# Side-chain changes in a minibinder against a bacterial mannose-6-phosphate isomerase domain protein

A tyrosine is the most distinctive residue of this site, a broad aromatic ring on a strand among smaller aliphatic side chains, short loops and several charged groups. It belongs to the target, a bacterial mannose-6-phosphate isomerase type II C-terminal domain-containing protein.

Target sequence: MRTVEKPWGRELWWAQTPAYVAKILQVKAGQRLSLQYHKEKLESMYFAAGSGTLILGAETKEIEPGLAVTIEPGTIHRIIASSDVTVFEVSTPQVEDVVRVEDAYGRTLDPPRAV

Starting binder, 94 residues: GEEDEDENSMSPGQEYVMRILGRLFKYFMKNVREGEGDTRPSLDTLEEVLAIFILYRNALEKAAKRPSKKQKKALRTLSYQIKAIKAAIKKRKQ

Predicted starting complex, target first:
Amino acid sequence: MRTVEKPWGRELWWAQTPAYVAKILQVKAGQRLSLQYHKEKLESMYFAAGSGTLILGAETKEIEPGLAVTIEPGTIHRIIASSDVTVFEVSTPQVEDVVRVEDAYGRTLDPPRAV
Amino acid sequence: GEEDEDENSMSPGQEYVMRILGRLFKYFMKNVREGEGDTRPSLDTLEEVLAIFILYRNALEKAAKRPSKKQKKALRTLSYQIKAIKAAIKKRKQ
């Protein structure tokens, strides 16, 4: 299992095969992931713990334990954590397929997170 | 669900994304007009930015099938922004 540190917390990669990738996201309270979408990657998220807001396309979902979503390619999304949030994520294997709105113009629109 | 049309109704998530896209638009259009050398956005960057606006406009149209007044204004704003970015791309290709 591989750990990747992020400005918002950490990712634990517990499976990676040619067919899929599985991660646990540990998002610290008050942090937010990039506003982003994927060109080809299909992913599903199961929110195992915590509270917050999920932006999913033009919809907003309240994060609570038991929330499960599938994020289709082309869907702009963002996790905003109110408390510490734990997410189980599975996806197709395009691990580098991310378009970040901040990265699209070389700047962040919100205050920069650590790193 | 959405049958009770509020003239000014737009969700906090929709307001947030529109604010982010507005800032993105202003930044890029300034750099398109005034940028020199490395500060001028590449054609690939302009195409990627265009895609973001189109994807969100499509998402908002789908979510707001009977849009409120505020949602209609947001859709017009996105259409203007898309048109402006497309014009910038067209000019760059000349």
């Amino acid at each position: 299992m591989r750990t990747v540190e992020k400005p918002w917390g950490r990712e634990l990669w517990w499976a990676q095969t040619p067919a899929y990738v599985a991660k646990i996201l540990q998002v610290k309270a008050g942090q937010r992931l990039s506003l982003q979408y994927h060109k080809e990657k299909l992913e599903s998220m199961y929110f195992a713990a915590g509270s917050g807001t999920l932006i999913l396309g033009a919809e907003t979902k309240e994060i609570e334990p038991g929330l499960a979503v599938t994020i289709e390619p082309g869907t702009i999304h963002r996790i905003i954590a109110s408390s510490d949030v734990t997410v189980f994520e599975v996806s197709t294997p395009q691990v580098e397929d991310v378009v970040r709105v901040e990265d699209a113009y070389g700047r962040t629109l919100d205050p920069p997170r650590a790193v | 669900g959405e049958e009770d049309e509020d003239e000014n109704s737009m969700s906090p998530g929709q307001e947030y994304v529109m604010r982010i896209l507005g800032r993105l638009f202003k930044y890029f259009m300034k750099n398109v007009r005034e940028g020199e050398g490395d500060t001028r956005p590449s054609l690939d960057t302009l195409e990627e930015v265009l895609a973001i606006f189109i994807l969100y406009r499509n998402a908002l149209e789908k979510a707001a099938k009977r849009p409120s007044k505020k949602q209609k204004k947001a859709l017009r704003t996105l259409s203007y922004q898309i048109k402006a970015i497309k014009a910038a791309i067209k000019k760059r290709k000349q």

All structures and binding outcomes here are computed predictions, and none has been checked by experiment.

The starting binder meets the target with two helices. On helix 2, Leu55 lies against that tyrosine, target Tyr37, and against target Gly74. Binder Glu48 and Ile52 rest on target Val99 and Val101 respectively. Binder Tyr56, Ala59, Leu60 and Ala63 cover the target's Gly57–Ala58 loop, with Tyr56 also reaching target Ile76.

On helix 1, Gln14 hydrogen-bonds to the backbone of target Ala58. Binder Tyr16 lies against target Ile55 and Arg78 and hydrogen-bonds to the arginine, while binder Leu24, Tyr27 and Phe28 gather around target Tyr105. This design is the first running best, and each mutant is built on the running best and compared with it.

## Tyr27Arg

The Tyr27Arg mutant is predicted to bind better. The helix 1 tyrosine touches target Tyr105, whereas the arginine finds no lasting partner. The gains appear elsewhere: binder Ile20 now meets target Glu102, and binder Arg23 forms a salt bridge with the same residue. The benefit therefore seems indirect, perhaps through the seating of the helix or its added positive charge. This mutant becomes the running best.

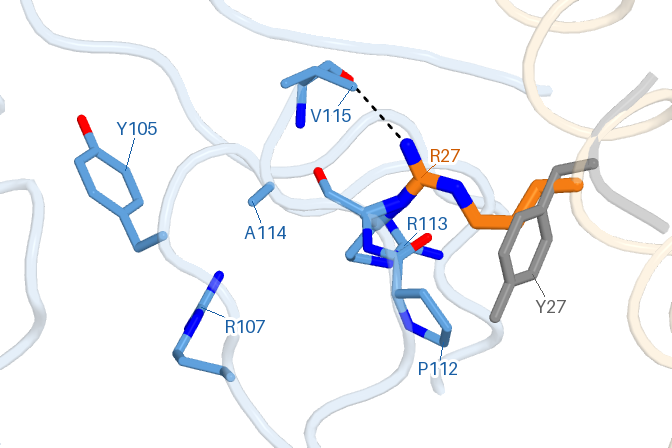
Tyr27Arg, with the old side chain in gray, the new one in orange and target residues, including Tyr105, Arg107 and Pro112, in blue. In every panel, a dashed line is a polar contact in that particular model; the text goes by what most predictions agree on, which may be fewer bonds.

## Gln14Phe

With Gln14Phe, computed binding goes down sharply. The helix 1 glutamine rests on target Ala58 and hydrogen-bonds to its backbone, a bond that a phenyl ring cannot make. That loss is a plausible cause, although the model cannot place the mutant reliably and its contacts are unknown. Gln14 stays.

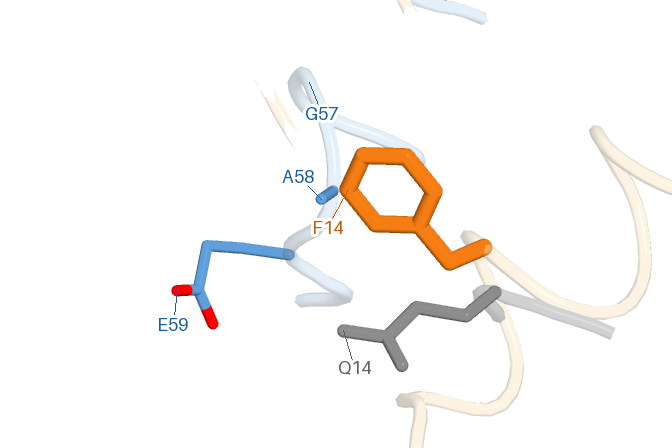
Gln14Phe laid onto the earlier design's pose, with target Gly57, Ala58 and Glu59.

## Leu55Tyr

Leu55Tyr makes the design far less likely to bind, by the model. In the running best this helix 2 leucine fits against target Tyr37 and Gly74, but the mutant has no dependable binding position. A longer, rigid ring with a polar tip may be too much for the space between the target's tyrosine and the loop. The leucine is kept.

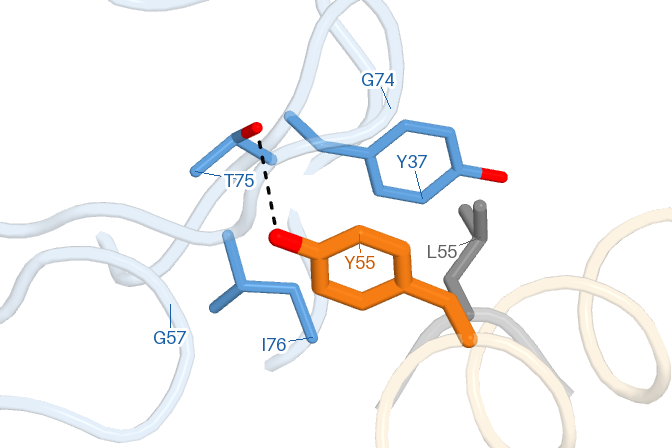
Leu55Tyr with target Tyr37, Gly57, Gly74, Thr75 and Ile76.

## Ile20Phe

The helix 1 mutant Ile20Phe is predicted to bind much worse. Isoleucine contacts target Leu35 and Glu102, and phenylalanine keeps both while adding target Val101. However, the salt bridge from binder Arg23 to target Glu102 disappears. The ring may gain its extra contact at the expense of a more valuable charge pair, and the change is dropped.

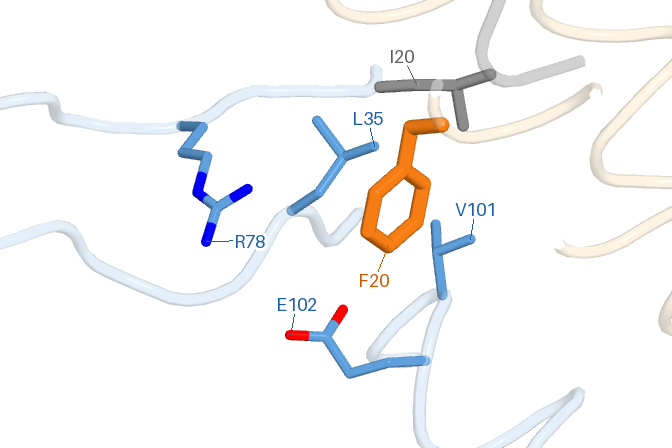
Ile20Phe with target Leu35, Arg78, Val101 and Glu102.

## Leu24Gln, Leu55Tyr and Tyr56Thr

Together, Leu24Gln, Leu55Tyr and Tyr56Thr are predicted to destabilize the complex severely. Beforehand, binder Leu24 only grazes target Val101, while binder Leu55 and Tyr56 cover target Tyr37, Gly74, Ala58 and Ile76. Afterwards no trustworthy arrangement emerges. Leu55Tyr is very damaging alone and could account for the result, so the other two changes cannot be judged. None is kept.

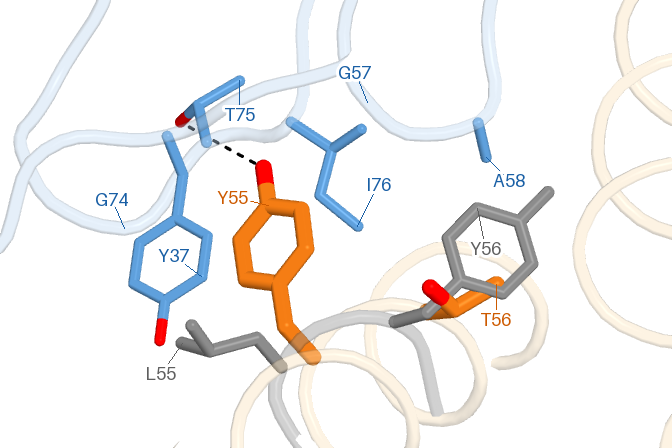
Leu55Tyr and Tyr56Thr with target residues including Tyr37, Ala58, Gly74 and Ile76.

## Gln14Tyr

Gln14Tyr sends computed binding far down. As with phenylalanine, the model gives no reliable placement. Tyrosine can donate a hydrogen bond, but its hydroxyl probably sits too far out to replace glutamine's bond to the backbone of target Ala58. Both rings may also be too bulky here. The running best is unchanged.

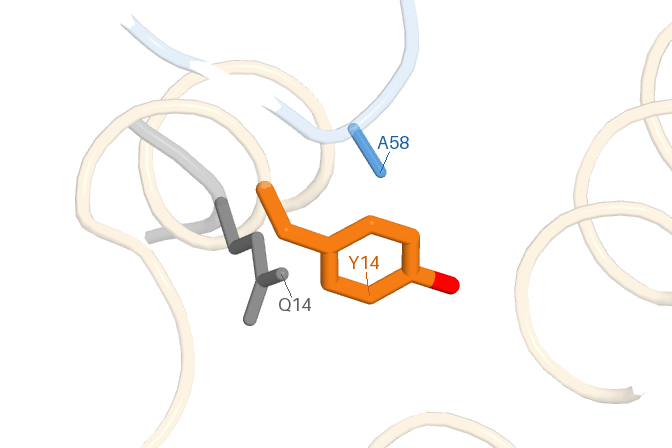
Gln14Tyr with target Ala58.

## Glu48Asp, Leu55His and Ala63Arg

A mutant carrying Glu48Asp, Leu55His and Ala63Arg, all on helix 2, is far less likely to bind, by the model. In the running best, Glu48 forms a salt bridge with target Lys39 and touches target Val99, Leu55 meets target Tyr37 and Gly74, and Ala63 skims target Ala58 and Glu59. The mutant's position is too uncertain to show new contacts. The shorter acid, the polar ring or the bulky arginine could each be responsible, and all are set aside.

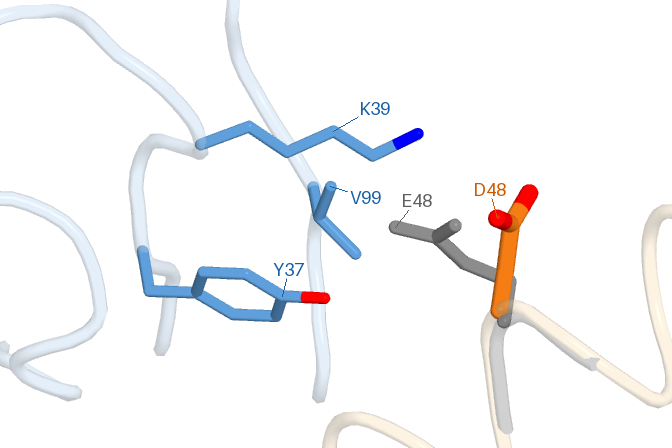
Glu48Asp laid onto the earlier design's pose, with target Tyr37, Lys39 and Val99.

## Ile20His

Ile20His is predicted to destabilize the complex. Histidine keeps the contact with target Leu35 but loses target Glu102, and binder Arg23 again gives up its salt bridge. A new contact between binder Val49 and target Ala104 evidently does not compensate. Both rings tried at position 20 cost the same charge pair, which suggests that a branched aliphatic side chain better suits the local geometry. Ile20 remains.

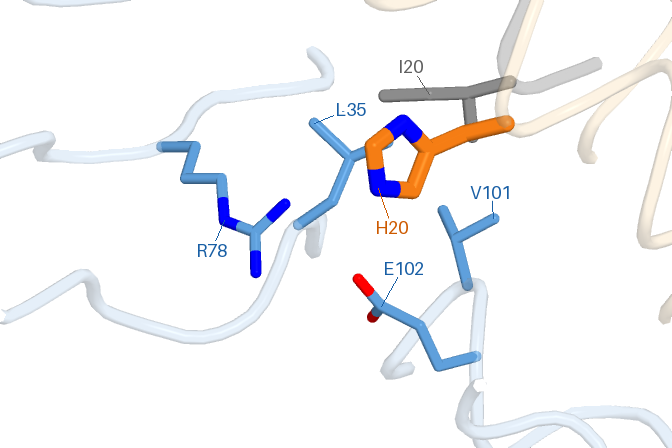
Ile20His with target Leu35, Arg78, Val101 and Glu102.

## Ala63Leu

The Ala63Leu mutant is predicted to bind worse. On helix 2, the alanine only brushes target Ala58 and Glu59, whereas leucine makes fuller contact with both. These contacts do not explain the decline, but they show that touching more of this loop need not help. The alanine is retained.

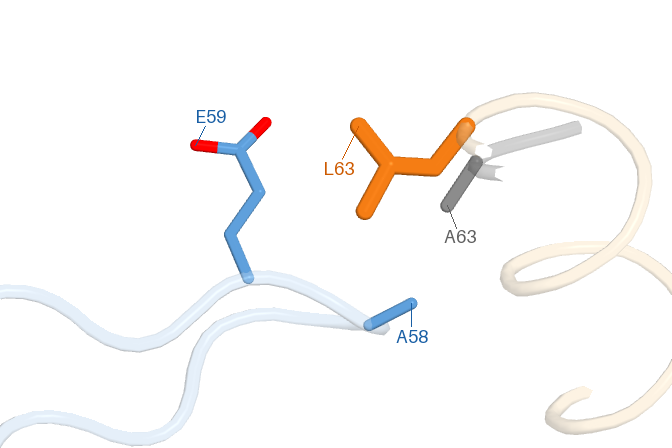
Ala63Leu with target Ala58 and Glu59.

## Arg27Gln

After Arg27Gln, computed binding goes down. Neither side chain holds a persistent contact with the target, so no lost bond accounts for it. Arginine outranks both tyrosine and glutamine here, which would fit a longer-range effect of its positive charge. Arg27 stays in the running best.

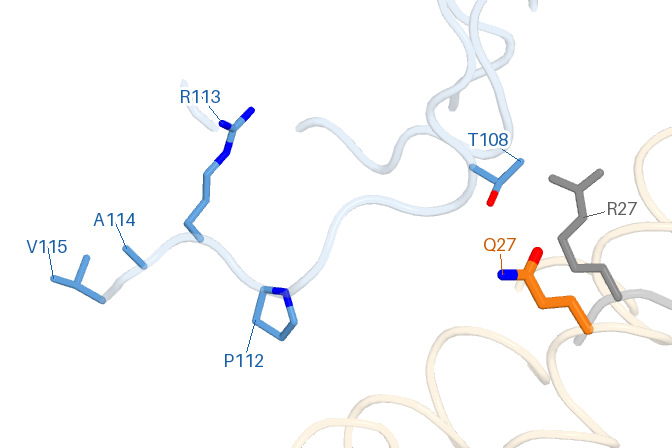
Arg27Gln with target Thr108, Pro112, Arg113, Ala114 and Val115.

## Arg27Ser, Leu55Met and Leu60Ile

Combining Arg27Ser, Leu55Met and Leu60Ile gives a mutant predicted to bind far worse. It removes the charge at binder position 27, replaces the leucine against target Tyr37 and Gly74, and reshapes a side chain in light contact with target Ala58. The model settles on no convincing complex. This is another poor result without Leu55, but methionine's share is not isolated. All three changes are discarded.

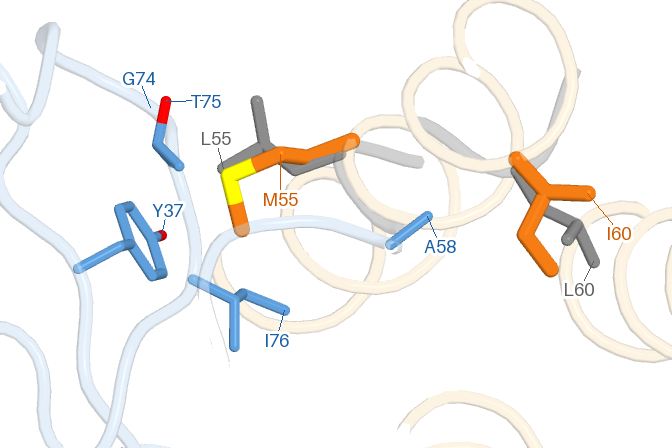
Leu55Met and Leu60Ile with target Tyr37, Ala58, Gly74, Thr75 and Ile76.

## Ile52Leu

Ile52Leu leaves the design less likely to bind, by the model. The helix 2 isoleucine rests on target Val101, and leucine reaches target Tyr37 and Ile76 as well, so the contacts offer no clear reason. Because the two residues differ only in branching, shape may matter more than reach here. Ile52 is kept.

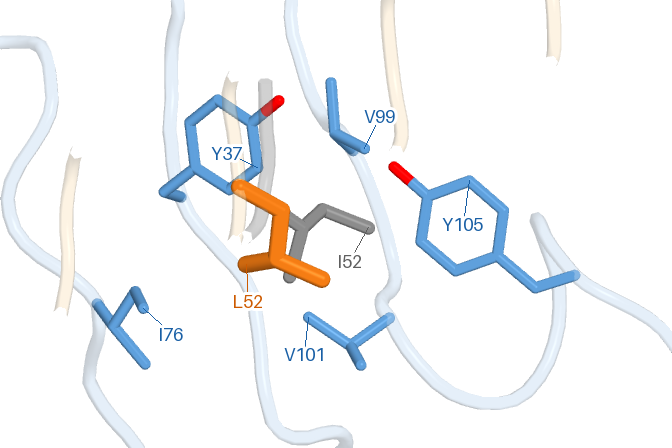
Ile52Leu with target Tyr37, Ile76, Val99, Val101 and Tyr105.

## Leu24Glu

Leu24Glu is predicted to destabilize the complex greatly. The helix 1 leucine makes only glancing contact with target Val101. Glutamate lightly touches target Val101, Glu102 and Leu109, and binder Ile52 gains a contact with target Tyr37. A likely cost is the negative charge placed beside target Glu102, where the two acids would repel. The change is not carried forward.

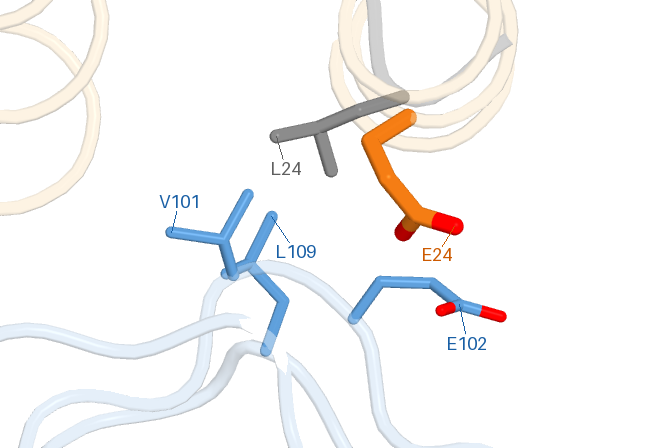
Leu24Glu with target Val101, Glu102 and Leu109.

## Tyr16Glu

With Tyr16Glu, computed binding goes up. The helix 1 tyrosine lies across target Ile55, Arg78 and Ile80 and hydrogen-bonds to Arg78. Glutamate instead forms salt bridges with target Arg32 and Arg78. The binder shifts, and its Val17 comes against target Ile55.

This acid also lies near target Glu102, but pairing with the arginines apparently outweighs the repulsion, while Val17 may replace some of the lost hydrophobic contact. The mutant becomes the running best, now carrying Glu16 and Arg27.

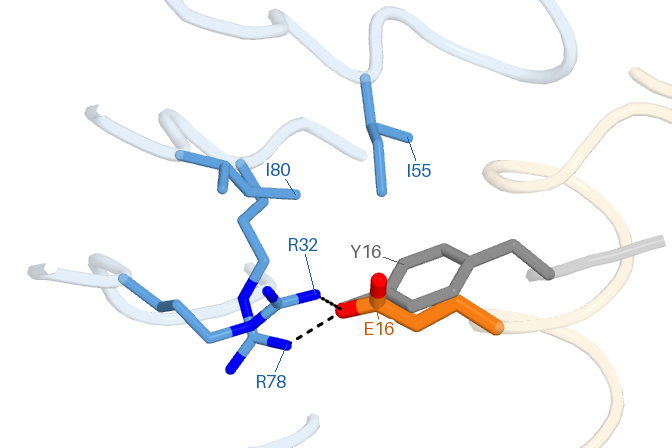
Tyr16Glu with target Arg32, Ile55, Arg78 and Ile80.

## Glu16Tyr, Glu48Ile and Ala51Val

The mutant with Glu16Tyr, Glu48Ile and Ala51Val is predicted to bind much worse. The restored tyrosine touches target Ile55 but offers target Arg32 and Arg78 hydrogen bonds in place of salt bridges. On helix 2, Ile48 loses the bridge to target Lys39 and only grazes target Val99, while Val51 makes firmer contact with target Tyr37.

The binder shifts as well: its Val17 leaves target Leu35, and its Ile20 and Arg23 both leave target Glu102. The lost charge pairs probably matter, although the size of the drop cannot be assigned to one change. None is adopted.

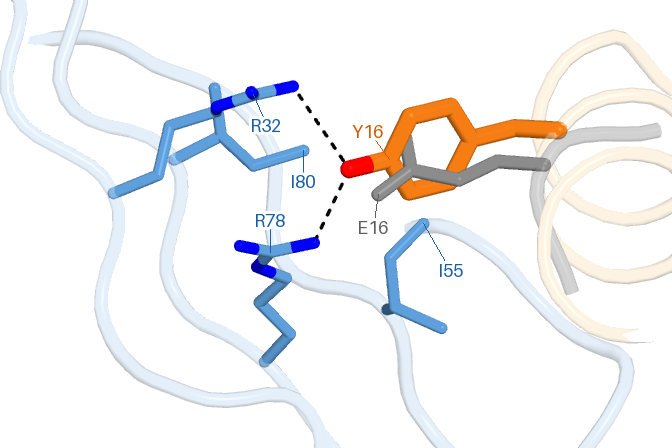
Glu16Tyr with target Arg32, Ile55, Arg78 and Ile80.

## Thr45Asp

Thr45Asp leaves computed binding about the same. The helix 2 threonine sits against target Pro111, whereas aspartate has no regular partner, and the binder shifts. The proline contact therefore appears dispensable. The running best keeps its threonine at this step.

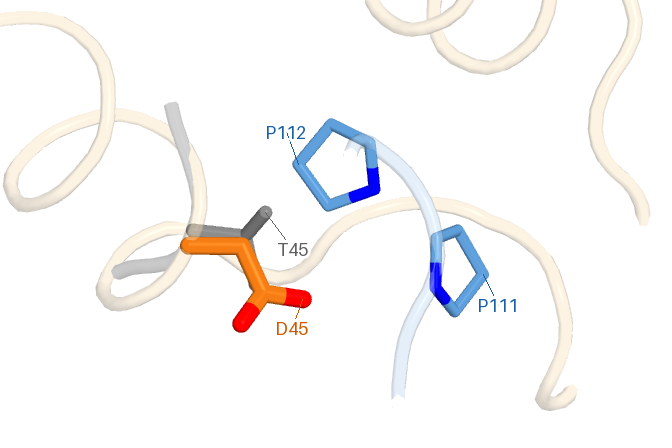
Thr45Asp with target Pro111 and Pro112.

## Leu24Lys, Thr45Asp and Ala51Gln

Made together, Leu24Lys, Thr45Asp and Ala51Gln are predicted to stabilize the complex. Binder Leu24, which by now rests on target Leu109, gives way to a lysine that skims target Arg100 and Val101. Binder Asp45 again lacks the contact with target Pro111, and Gln51, like the alanine, only brushes target Tyr37. Elsewhere, the backbone of binder Gly13 gains a hydrogen bond to target Thr60.

Thr45Asp alone is neutral, so the gain presumably involves the other changes or the combination. A preference for positive charge at position 24 would fit the Leu24Glu result, but no mutant isolates the lysine. All three changes are carried forward.

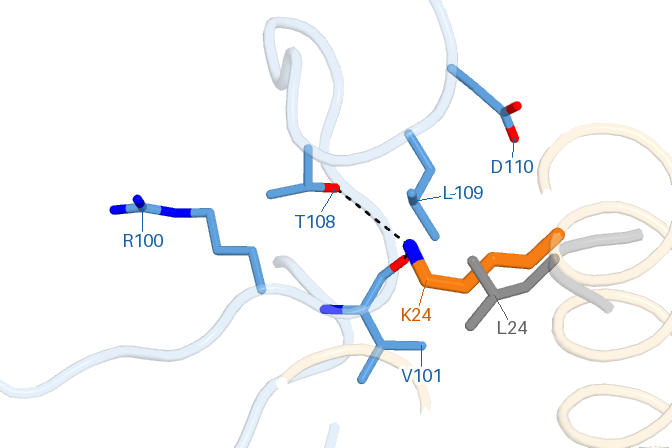
Leu24Lys with target Arg100, Val101, Thr108, Leu109 and Asp110.

## The design with Tyr16Glu, Leu24Lys, Tyr27Arg, Thr45Asp and Ala51Gln

This mutant is the best overall. It is predicted to bind far better than the starting design, and the model is confident about its interface.

Final sequence: GEEDEDENSMSPGQEEVMRILGRKFKRFMKNVREGEGDTRPSLDDLEEVLQIFILYRNALEKAAKRPSKKQKKALRTLSYQIKAIKAAIKKRKQ

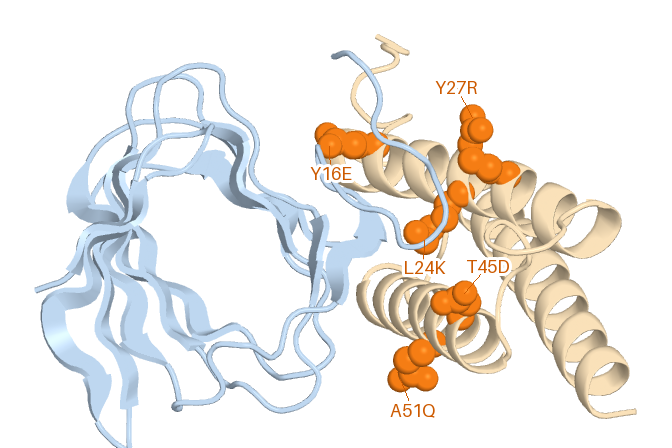
The whole final complex, with the target in pale blue, the binder in pale orange and the side chains that differ from the start as orange spheres.

## What this target wants from a binder

On helix 1, the predictions favor matched charges around a compact hydrophobic center. An acid at binder position 16 pairs with target Arg32 and Arg78, and an arginine at 23 pairs with target Glu102. Between them, binder Val17 and Ile20 cover target Leu35, with Val17 also on target Ile55. Glutamine is favored at 14 for the backbone of target Ala58, and nearby binder Ser11 and the Gly13 backbone hydrogen-bond to target Thr60. Arginine at 27 is favored despite having no fixed partner, and lysine at 24 more tentatively.

On helix 2, the predictions favor keeping the original shapes: leucine at 55 against target Tyr37 and Gly74, isoleucine at 52 on target Val101, and alanine at 63 beside target Ala58. Binder Glu48, Tyr56, Ala59 and Leu60 complete this face, although none is tested alone.

The predictions argue against rings at binder positions 14, 20 and 55, an acid at 24 and leucine at 63. They also give no reason to pursue extra contact for its own sake, since Ile20Phe, Ile52Leu and Ala63Leu each touch more of the target and each is predicted to bind worse.